A glutamate sits near the start of the last helix of our target, an HNH homing endonuclease from Paramecium, with a stretch of largely hydrophobic residues following it. Every structure and outcome here is computed, and none is measured.

The target sequence is: MSENNINSNHNNITHQHHQNQRRSPSPYNPRRFDKLAREECWNNAQIMEGRNPDRWRLDAVGNPVCKALNACRGPLCYQFDHIVPYSKGGESISKNCQLLQSFVNIYKSNKENISKDELKQVSPQLNFTSEVFDAIEYAIYG

The starting antibody Fv is: VH: QVQLQESGPGLVAPSQSLSITCTVSGFSLTDYSVNWVRQPPGKGLEWLGMIYDEGSEDYNSALKSRLSISKDNSKSQVFLKMNSLHTDDTARYYCARADRLISDYWGQGTTLTVSS VL: DIVLTQSPASLSASVGETVTITCRASGNVIKLLAWYQQKQGKSPQLLVYYASNLADGVPSRFSGSGSGTQYSLKINSLQPEDFGSYYCQHFFLAPHTFGGGTKLEIK

This is the structural model for those sequences.
Amino acid sequence: MSENNINSNHNNITHQHHQNQRRSPSPYNPRRFDKLAREECWNNAQIMEGRNPDRWRLDAVGNPVCKALNACRGPLCYQFDHIVPYSKGGESISKNCQLLQSFVNIYKSNKENISKDELKQVSPQLNFTSEVFDAIEYAIYG
Amino acid sequence: QVQLQESGPGLVAPSQSLSITCTVSGFSLTDYSVNWVRQPPGKGLEWLGMIYDEGSEDYNSALKSRLSISKDNSKSQVFLKMNSLHTDDTARYYCARADRLISDYWGQGTTLTVSS
Amino acid sequence: DIVLTQSPASLSASVGETVTITCRASGNVIKLLAWYQQKQGKSPQLLVYYASNLADGVPSRFSGSGSGTQYSLKINSLQPEDFGSYYCQHFFLAPHTFGGGTKLEIK
Repeated sequence: MSENNINSNHNNITHQHHQNQRRSPSPYNPRRFDKLAREECWNNAQIMEGRNPDRWRLDAVGNPVCKALNACRGPLCYQFDHIVPYSKGGESISKNCQLLQSFVNIYKSNKENISKDELKQVSPQLNFTSEVFDAIEYAIYG
Repeated sequence: QVQLQESGPGLVAPSQSLSITCTVSGFSLTDYSVNWVRQPPGKGLEWLGMIYDEGSEDYNSALKSRLSISKDNSKSQVFLKMNSLHTDDTARYYCARADRLISDYWGQGTTLTVSS
Repeated sequence: DIVLTQSPASLSASVGETVTITCRASGNVIKLLAWYQQKQGKSPQLLVYYASNLADGVPSRFSGSGSGTQYSLKINSLQPEDFGSYYCQHFFLAPHTFGGGTKLEIK
């Protein structure tokens, strides 16, 4: 049984067990992907060869992203992005979800009818060595 | 015992080139990266660049056009070369072992004076 | 380039006091930050890595903390051997810049 498949932002383990300690319930927002959809979206993204797939994935255009860096600003940060935009009738379900690196996501939201090839063109060209990824992983996950 | 030892020319005239050698022992250059750092007299530390264990390099943006870092894994040596020297390049030059980017062991440094 | 701003640039304190030195980054360095001590005439020595981990042999009176753009080095119960200069360095995106340094003088 693999405990490394935890989809949450790393964690807390034992559990004071009880039921999940949720903060006050957020109002329903149909624009948001729910927890299950986000977990499936992550699990459907391309695996980054040689890296733990519960911590690292490639986004929809091939950029490396780190699971703990959701919704931040930086070259390894990512968003859960609607493949068909919500404003154009896209639903917030896993079938309509992709990972997209945060700068690329901002660029896409500023454009109408942008192609995947153009998104690749504006991606940060990070040439991190394995040592850099190891350092980042250690700093984030311990 | 991890050790790093810098050796260089000591005194160089302006417009000439610098070559400093970092000789390491107690670890393999195929397992660890090496940083180069300098410190002008009475001033702070300045990162110059590094060579990764797999052989790629990163450089200080302001100095990149004048710097070259290379290594010979079999001789346990890392080389820093800098062209077109100015008197502002007068400093103590250090090499340091990087363990997942952390400079955990430092050489004692070697002083370069650029003077006519 | 990410710039690290250390403060204060210098400070005087007595043996036994507690001091805090700060390092502010111009961009998020995601805890890829280290603290070094440099005594007069010596090479720098690693104190803290990845923001909060003490290097081997460093006394427990030293501690690092912070995340994002704000980091601190705290020295409890200053000892005479703690005077010297302190530098932060990040290593998230090249160049791996240092802060400007903090000179700690013992009164």

Residues marked heavy or light belong to the binder, numbered sequentially along each chain. Each trial is compared with the baseline, the best design so far. That is initially the starting Fv, which has no reliable placement on the target.

Bearing light p.Ile30Trp/p.Tyr50Thr, the binder is predicted to bind less strongly. These changes add bulk to CDR-L1 and remove a ring from CDR-L2, but neither version docks convincingly, so contacts cannot explain the loss.

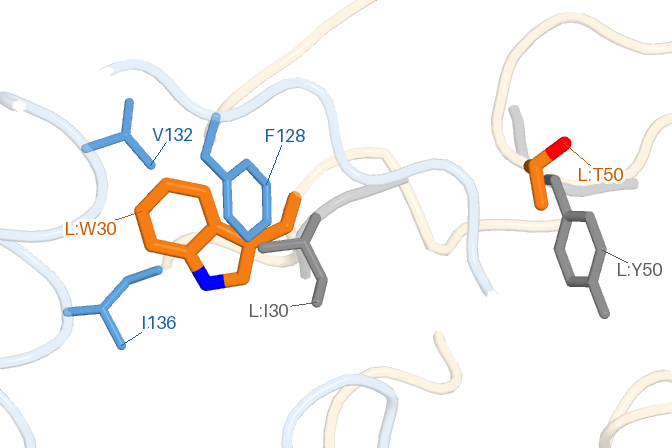
Light p.Ile30Trp/p.Tyr50Thr near target Phe128, Val132 and Ile136, with old side chains gray, new ones orange and target residues blue. Throughout, dashed lines are the polar contacts of just the one model drawn; the description keeps to bonds found in a majority of the models.

Judged against the baseline, the modelled hold of heavy p.Leu101Phe with light p.Leu32Trp is looser. Leucines in CDR-H3 and CDR-L1 become aromatic, and the placement remains uncertain.

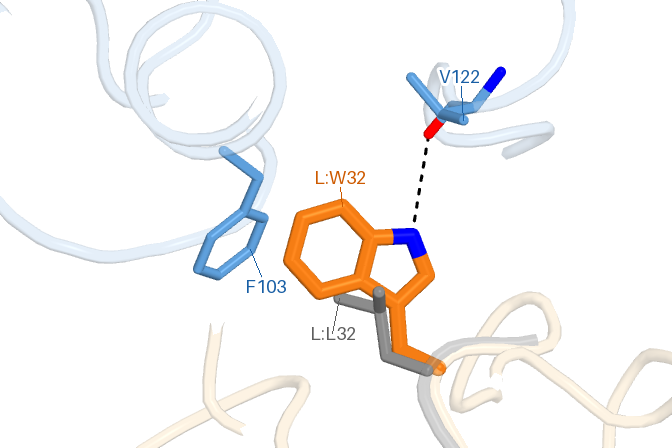
Light p.Leu32Trp with target Phe103 and Val122.

The predicted outcome for light p.Tyr49Ile/p.Phe92Leu is a loss. Rings in the framework and CDR-L3 give way to aliphatic side chains, again with no dependable interface to interpret.

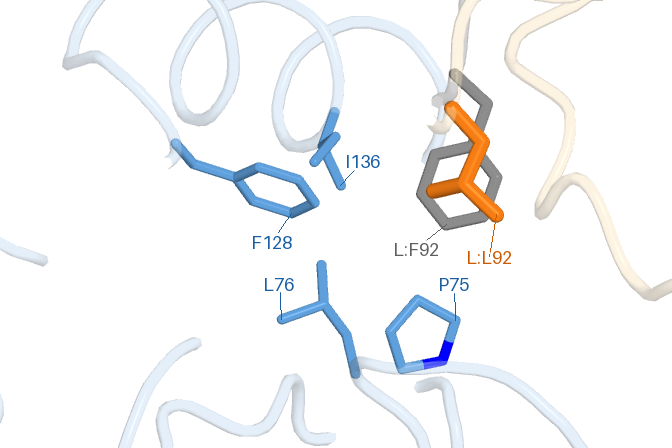
Light p.Phe92Leu with target Pro75, Leu76, Phe128 and Ile136.

With light p.Leu32Tyr/p.Tyr50Trp, the binder is expected to bind more weakly. Larger side chains in CDR-L1 and CDR-L2 still yield no settled pose.

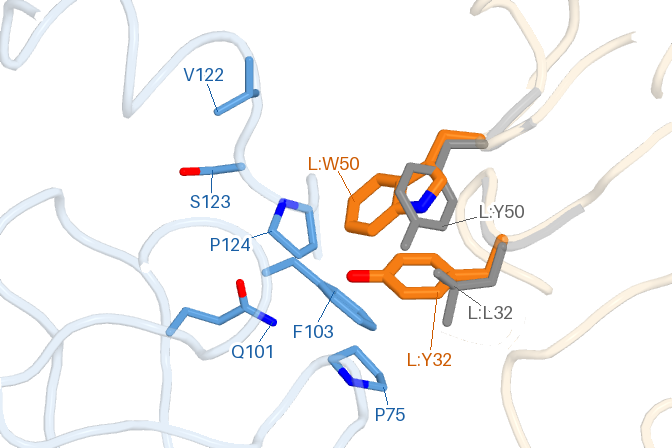
Light p.Leu32Tyr/p.Tyr50Trp near target Pro75, Gln101, Phe103 and Val122.

The heavy p.Arg100Leu variant has a firmer predicted hold and becomes the baseline. A credible pose now appears, with this CDR-H3 leucine resting on target Ala135 and its backbone hydrogen-bonding to target Glu131. Alanine offers a small nonpolar surface, which plausibly suits leucine better than it does arginine.

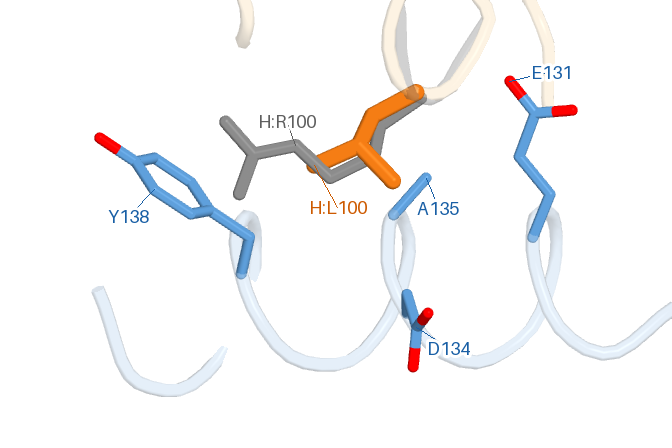
Heavy p.Arg100Leu with target Glu131, Asp134, Ala135 and Tyr138.

For heavy p.Tyr52Phe, the computed outcome is a large loss. The CDR-H2 tyrosine lies against target Thr129 and Val132, and without its hydroxyl the pose becomes unreliable. No hydrogen bond from that hydroxyl is evident, so the contacts leave this unexplained.

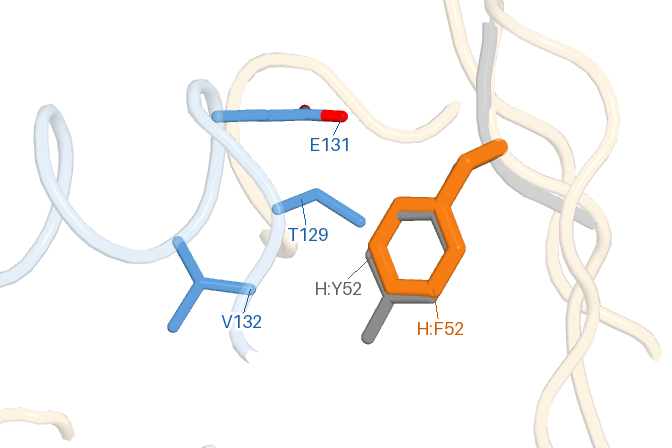
Heavy p.Tyr52Phe with target Thr129, Glu131 and Val132.

Carrying heavy p.Leu101Phe, the binder is predicted to bind much less strongly. The leucine touches target Glu131, Val132 and Ala135 and makes a backbone hydrogen bond to Glu131, whereas the variant has no secure placement. A rigid ring may be too bulky this close to the helix.

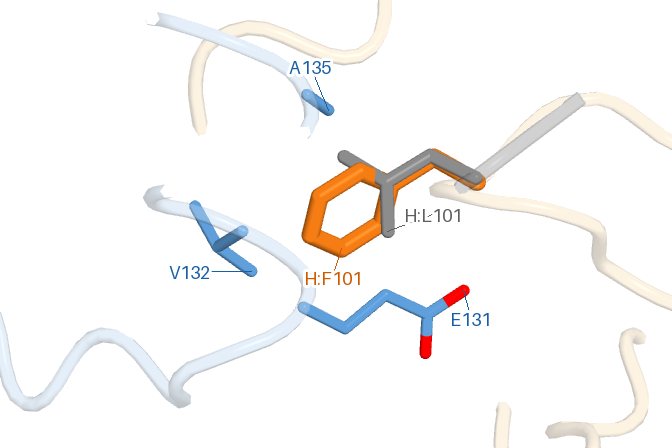
Heavy p.Leu101Phe with target Glu131, Val132 and Ala135.

The modelled hold of heavy p.Tyr52Phe/p.Asp53Arg is firmer, and both changes enter the baseline. Heavy Asp53 puts a negative charge beside target Glu131; arginine instead lies along that glutamate and forms salt bridges with it and target Asp134. Heavy Phe52 keeps the tyrosine's contacts, though heavy Leu101 loses its backbone hydrogen bond. Since the phenylalanine alone fares badly, the gain probably comes from replacing repulsion with attraction.

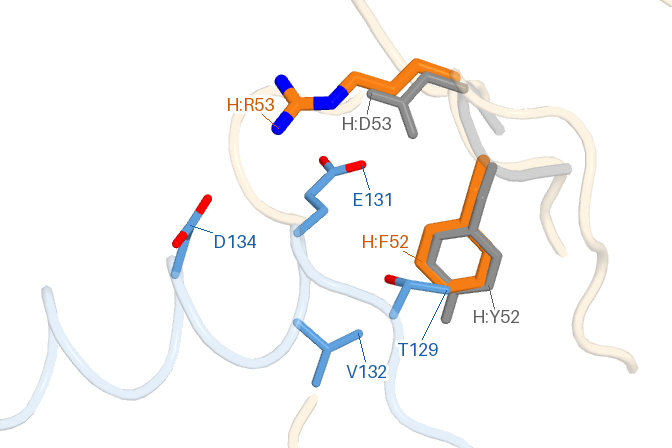
Heavy p.Tyr52Phe/p.Asp53Arg with target Thr129, Glu131, Val132 and Asp134.

The prediction for heavy p.Arg53Tyr with light p.Ile30Ala is a large loss. Tyrosine cannot make the arginine's salt bridges, and alanine is probably too short to replace the CDR-L1 isoleucine against target Leu69 and Ile136. The pose becomes uncertain, and either change could be responsible.

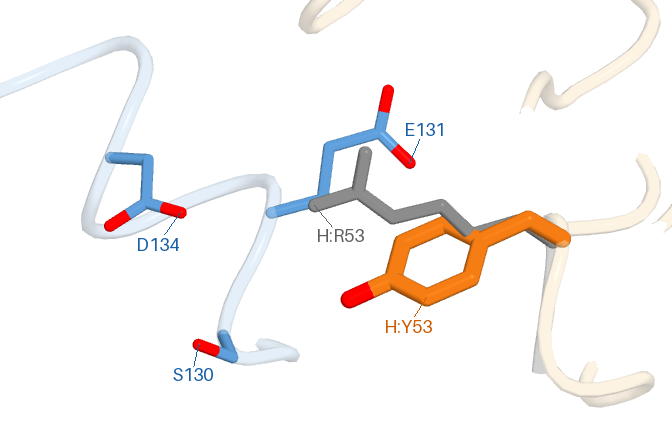
Heavy p.Arg53Tyr with target Ser130, Glu131 and Asp134.

Bearing heavy p.Glu54Thr/p.Leu101Tyr, the binder is expected to bind far more weakly. Heavy Glu54 only grazes target Thr129, while heavy Leu101 sits on target Val132 and Ala135. The variant no longer docks reliably, which fits the earlier trouble with a ring at heavy 101, although the threonine may contribute.

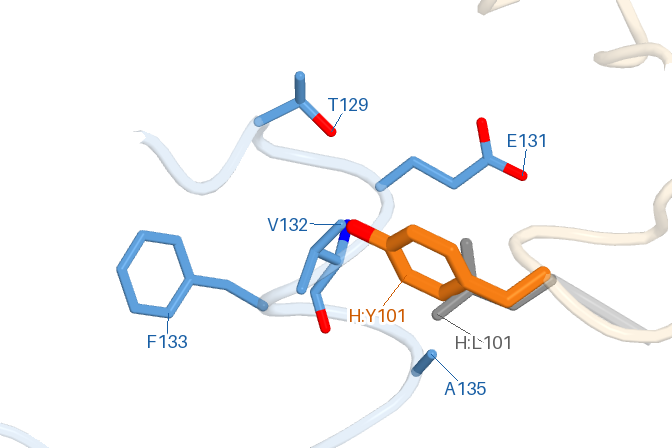
Heavy p.Leu101Tyr with target Glu131, Val132, Phe133 and Ala135.

The computed hold of heavy p.Leu100Lys with light p.Phe92Leu is much looser. Light Phe92 spans target Pro75, Leu76, Phe128 and Ile136, but leucine reaches only Pro75. The lysine stays on target Ala135 without the backbone hydrogen bond to Glu131, and heavy Arg53 no longer packs against that glutamate. Both parts of the interface thin out, so the blame cannot be divided.

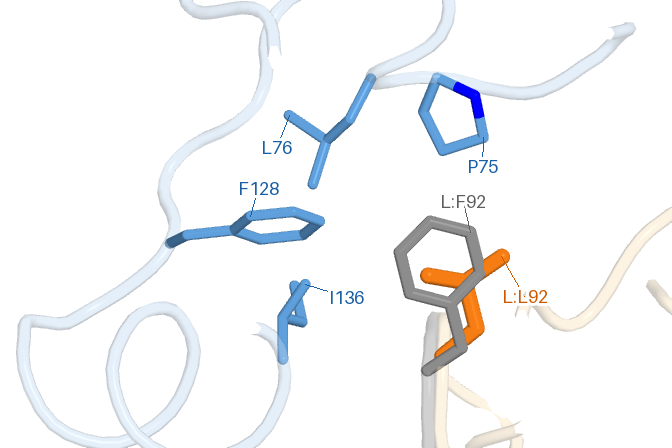
Light p.Phe92Leu with target Pro75, Leu76, Phe128 and Ile136.

For heavy p.Arg53Tyr/p.Leu100Lys, the predicted outcome is a wash, and the baseline stays. The tyrosine still touches target Glu131 but gives up the salt bridges. The lysine keeps the backbone hydrogen bond and the Ala135 contact, and also reaches target Asp134. Heavy Phe52 now touches Glu131, and heavy Leu101 regains its hydrogen bond there, perhaps in compensation. That this pair is tolerated casts suspicion on light Ala30 and light Leu92 in the earlier combinations, without proving the case.

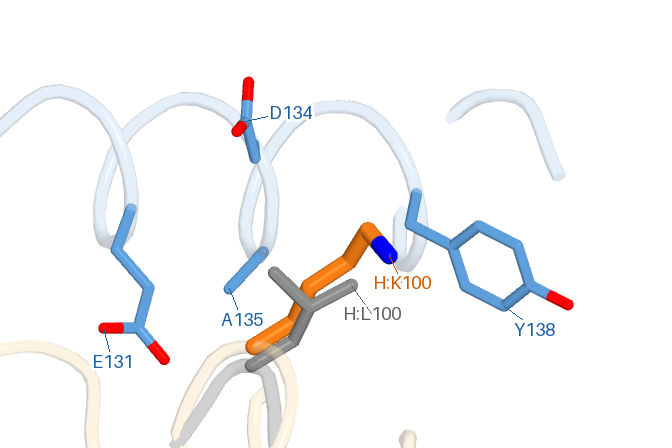
Heavy p.Leu100Lys with target Glu131, Asp134, Ala135 and Tyr138.

With heavy p.Leu100Glu, the binder is predicted to bind much less strongly. The leucine's contacts with target Ala135 and Glu131 give way to an unsettled pose. The likely cause is a carboxylate placed beside target Glu131 and Asp134, where leucine and lysine face no such repulsion.

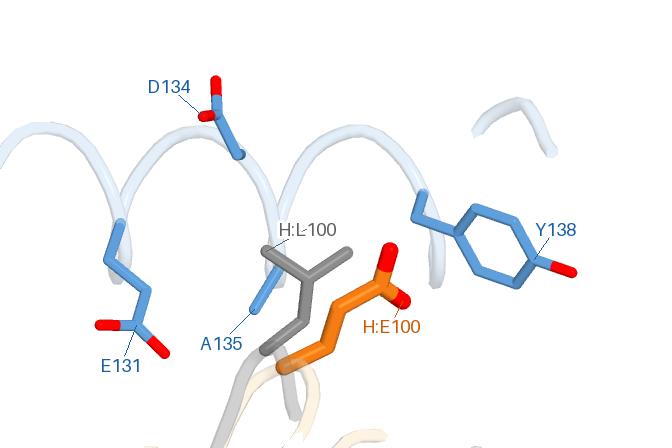
Heavy p.Leu100Glu with target Glu131, Asp134, Ala135 and Tyr138.

The modelled hold of heavy p.Asp31Ser with light p.Phe91Ile is firmer, and both are carried forward. Neither the CDR-H1 position nor the CDR-L3 position touches the target consistently, before or after. Reduced negative charge or altered loop shape might help, but the contacts do not account for the gain.

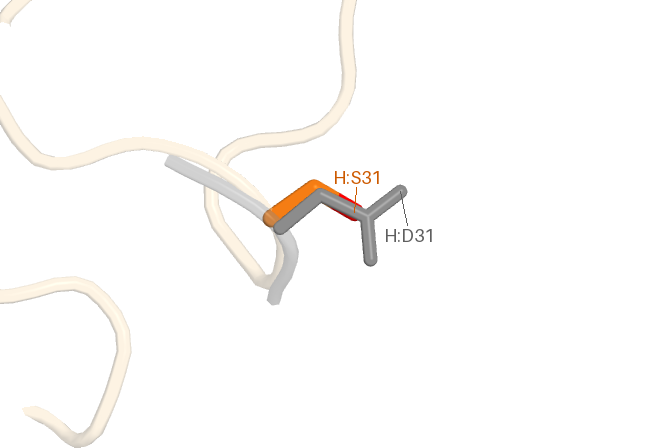
Heavy p.Asp31Ser, with no target residue close enough to be drawn.

The computed outcome for light p.Leu32Phe/p.Leu93Arg is a large loss. Light Leu32 fits against target Ala135, Ile136 and Ala139, and light Leu93 against target Pro75 and Phe128. The variant has no dependable pose, perhaps because the ring crowds the helix, the charge meets a nonpolar patch, or both.

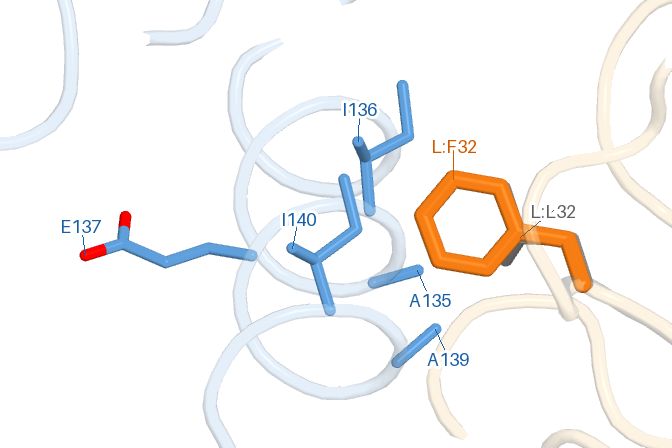
Light p.Leu32Phe with target Ala135, Ile136, Glu137, Ala139 and Ile140.

The best design overall combines heavy p.Asp31Ser/p.Tyr52Phe/p.Asp53Arg/p.Arg100Leu with light p.Phe91Ile. It is predicted to bind far better than the start, though its modelled interface carries only moderate confidence.

Its sequence is: VH: QVQLQESGPGLVAPSQSLSITCTVSGFSLTSYSVNWVRQPPGKGLEWLGMIFREGSEDYNSALKSRLSISKDNSKSQVFLKMNSLHTDDTARYYCARADLLISDYWGQGTTLTVSS VL: DIVLTQSPASLSASVGETVTITCRASGNVIKLLAWYQQKQGKSPQLLVYYASNLADGVPSRFSGSGSGTQYSLKINSLQPEDFGSYYCQHIFLAPHTFGGGTKLEIK

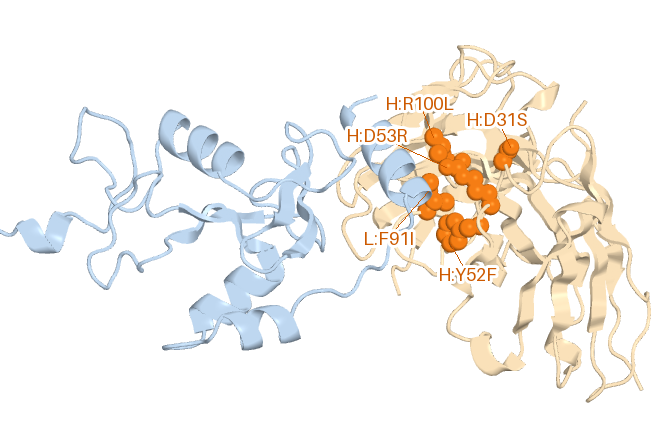
The whole final complex, with the target pale blue, the binder pale orange and side chains that differ from the start as orange spheres.

The predictions favor a binder that covers the target's helix and neighboring loops with nonpolar side chains and meets target Glu131 with polar partners. In the final model, heavy Ser33 hydrogen-bonds to that glutamate and heavy Arg53 forms a salt bridge with it. Leucines suit heavy 100 and 101, over target Ala135 and Val132, with heavy Phe52 on target Thr129 and Val132. Tyrosine at heavy 53 and lysine at heavy 100 are tolerated together.

The light chain keeps its original hydrophobic contacts, none tested singly. Light Ile30 meets target Leu69 and Ile136, light Leu32 and Tyr50 lie along the helix around target Ala135 and Ala139, and light Phe92 and Leu93 cover target Pro75 and Phe128. The predictions argue against acidic side chains at heavy 53 or 100 and rings at heavy 101. More tentatively, they disfavor shrinking light 30 or 92, enlarging light 32, or putting a charge at light 93.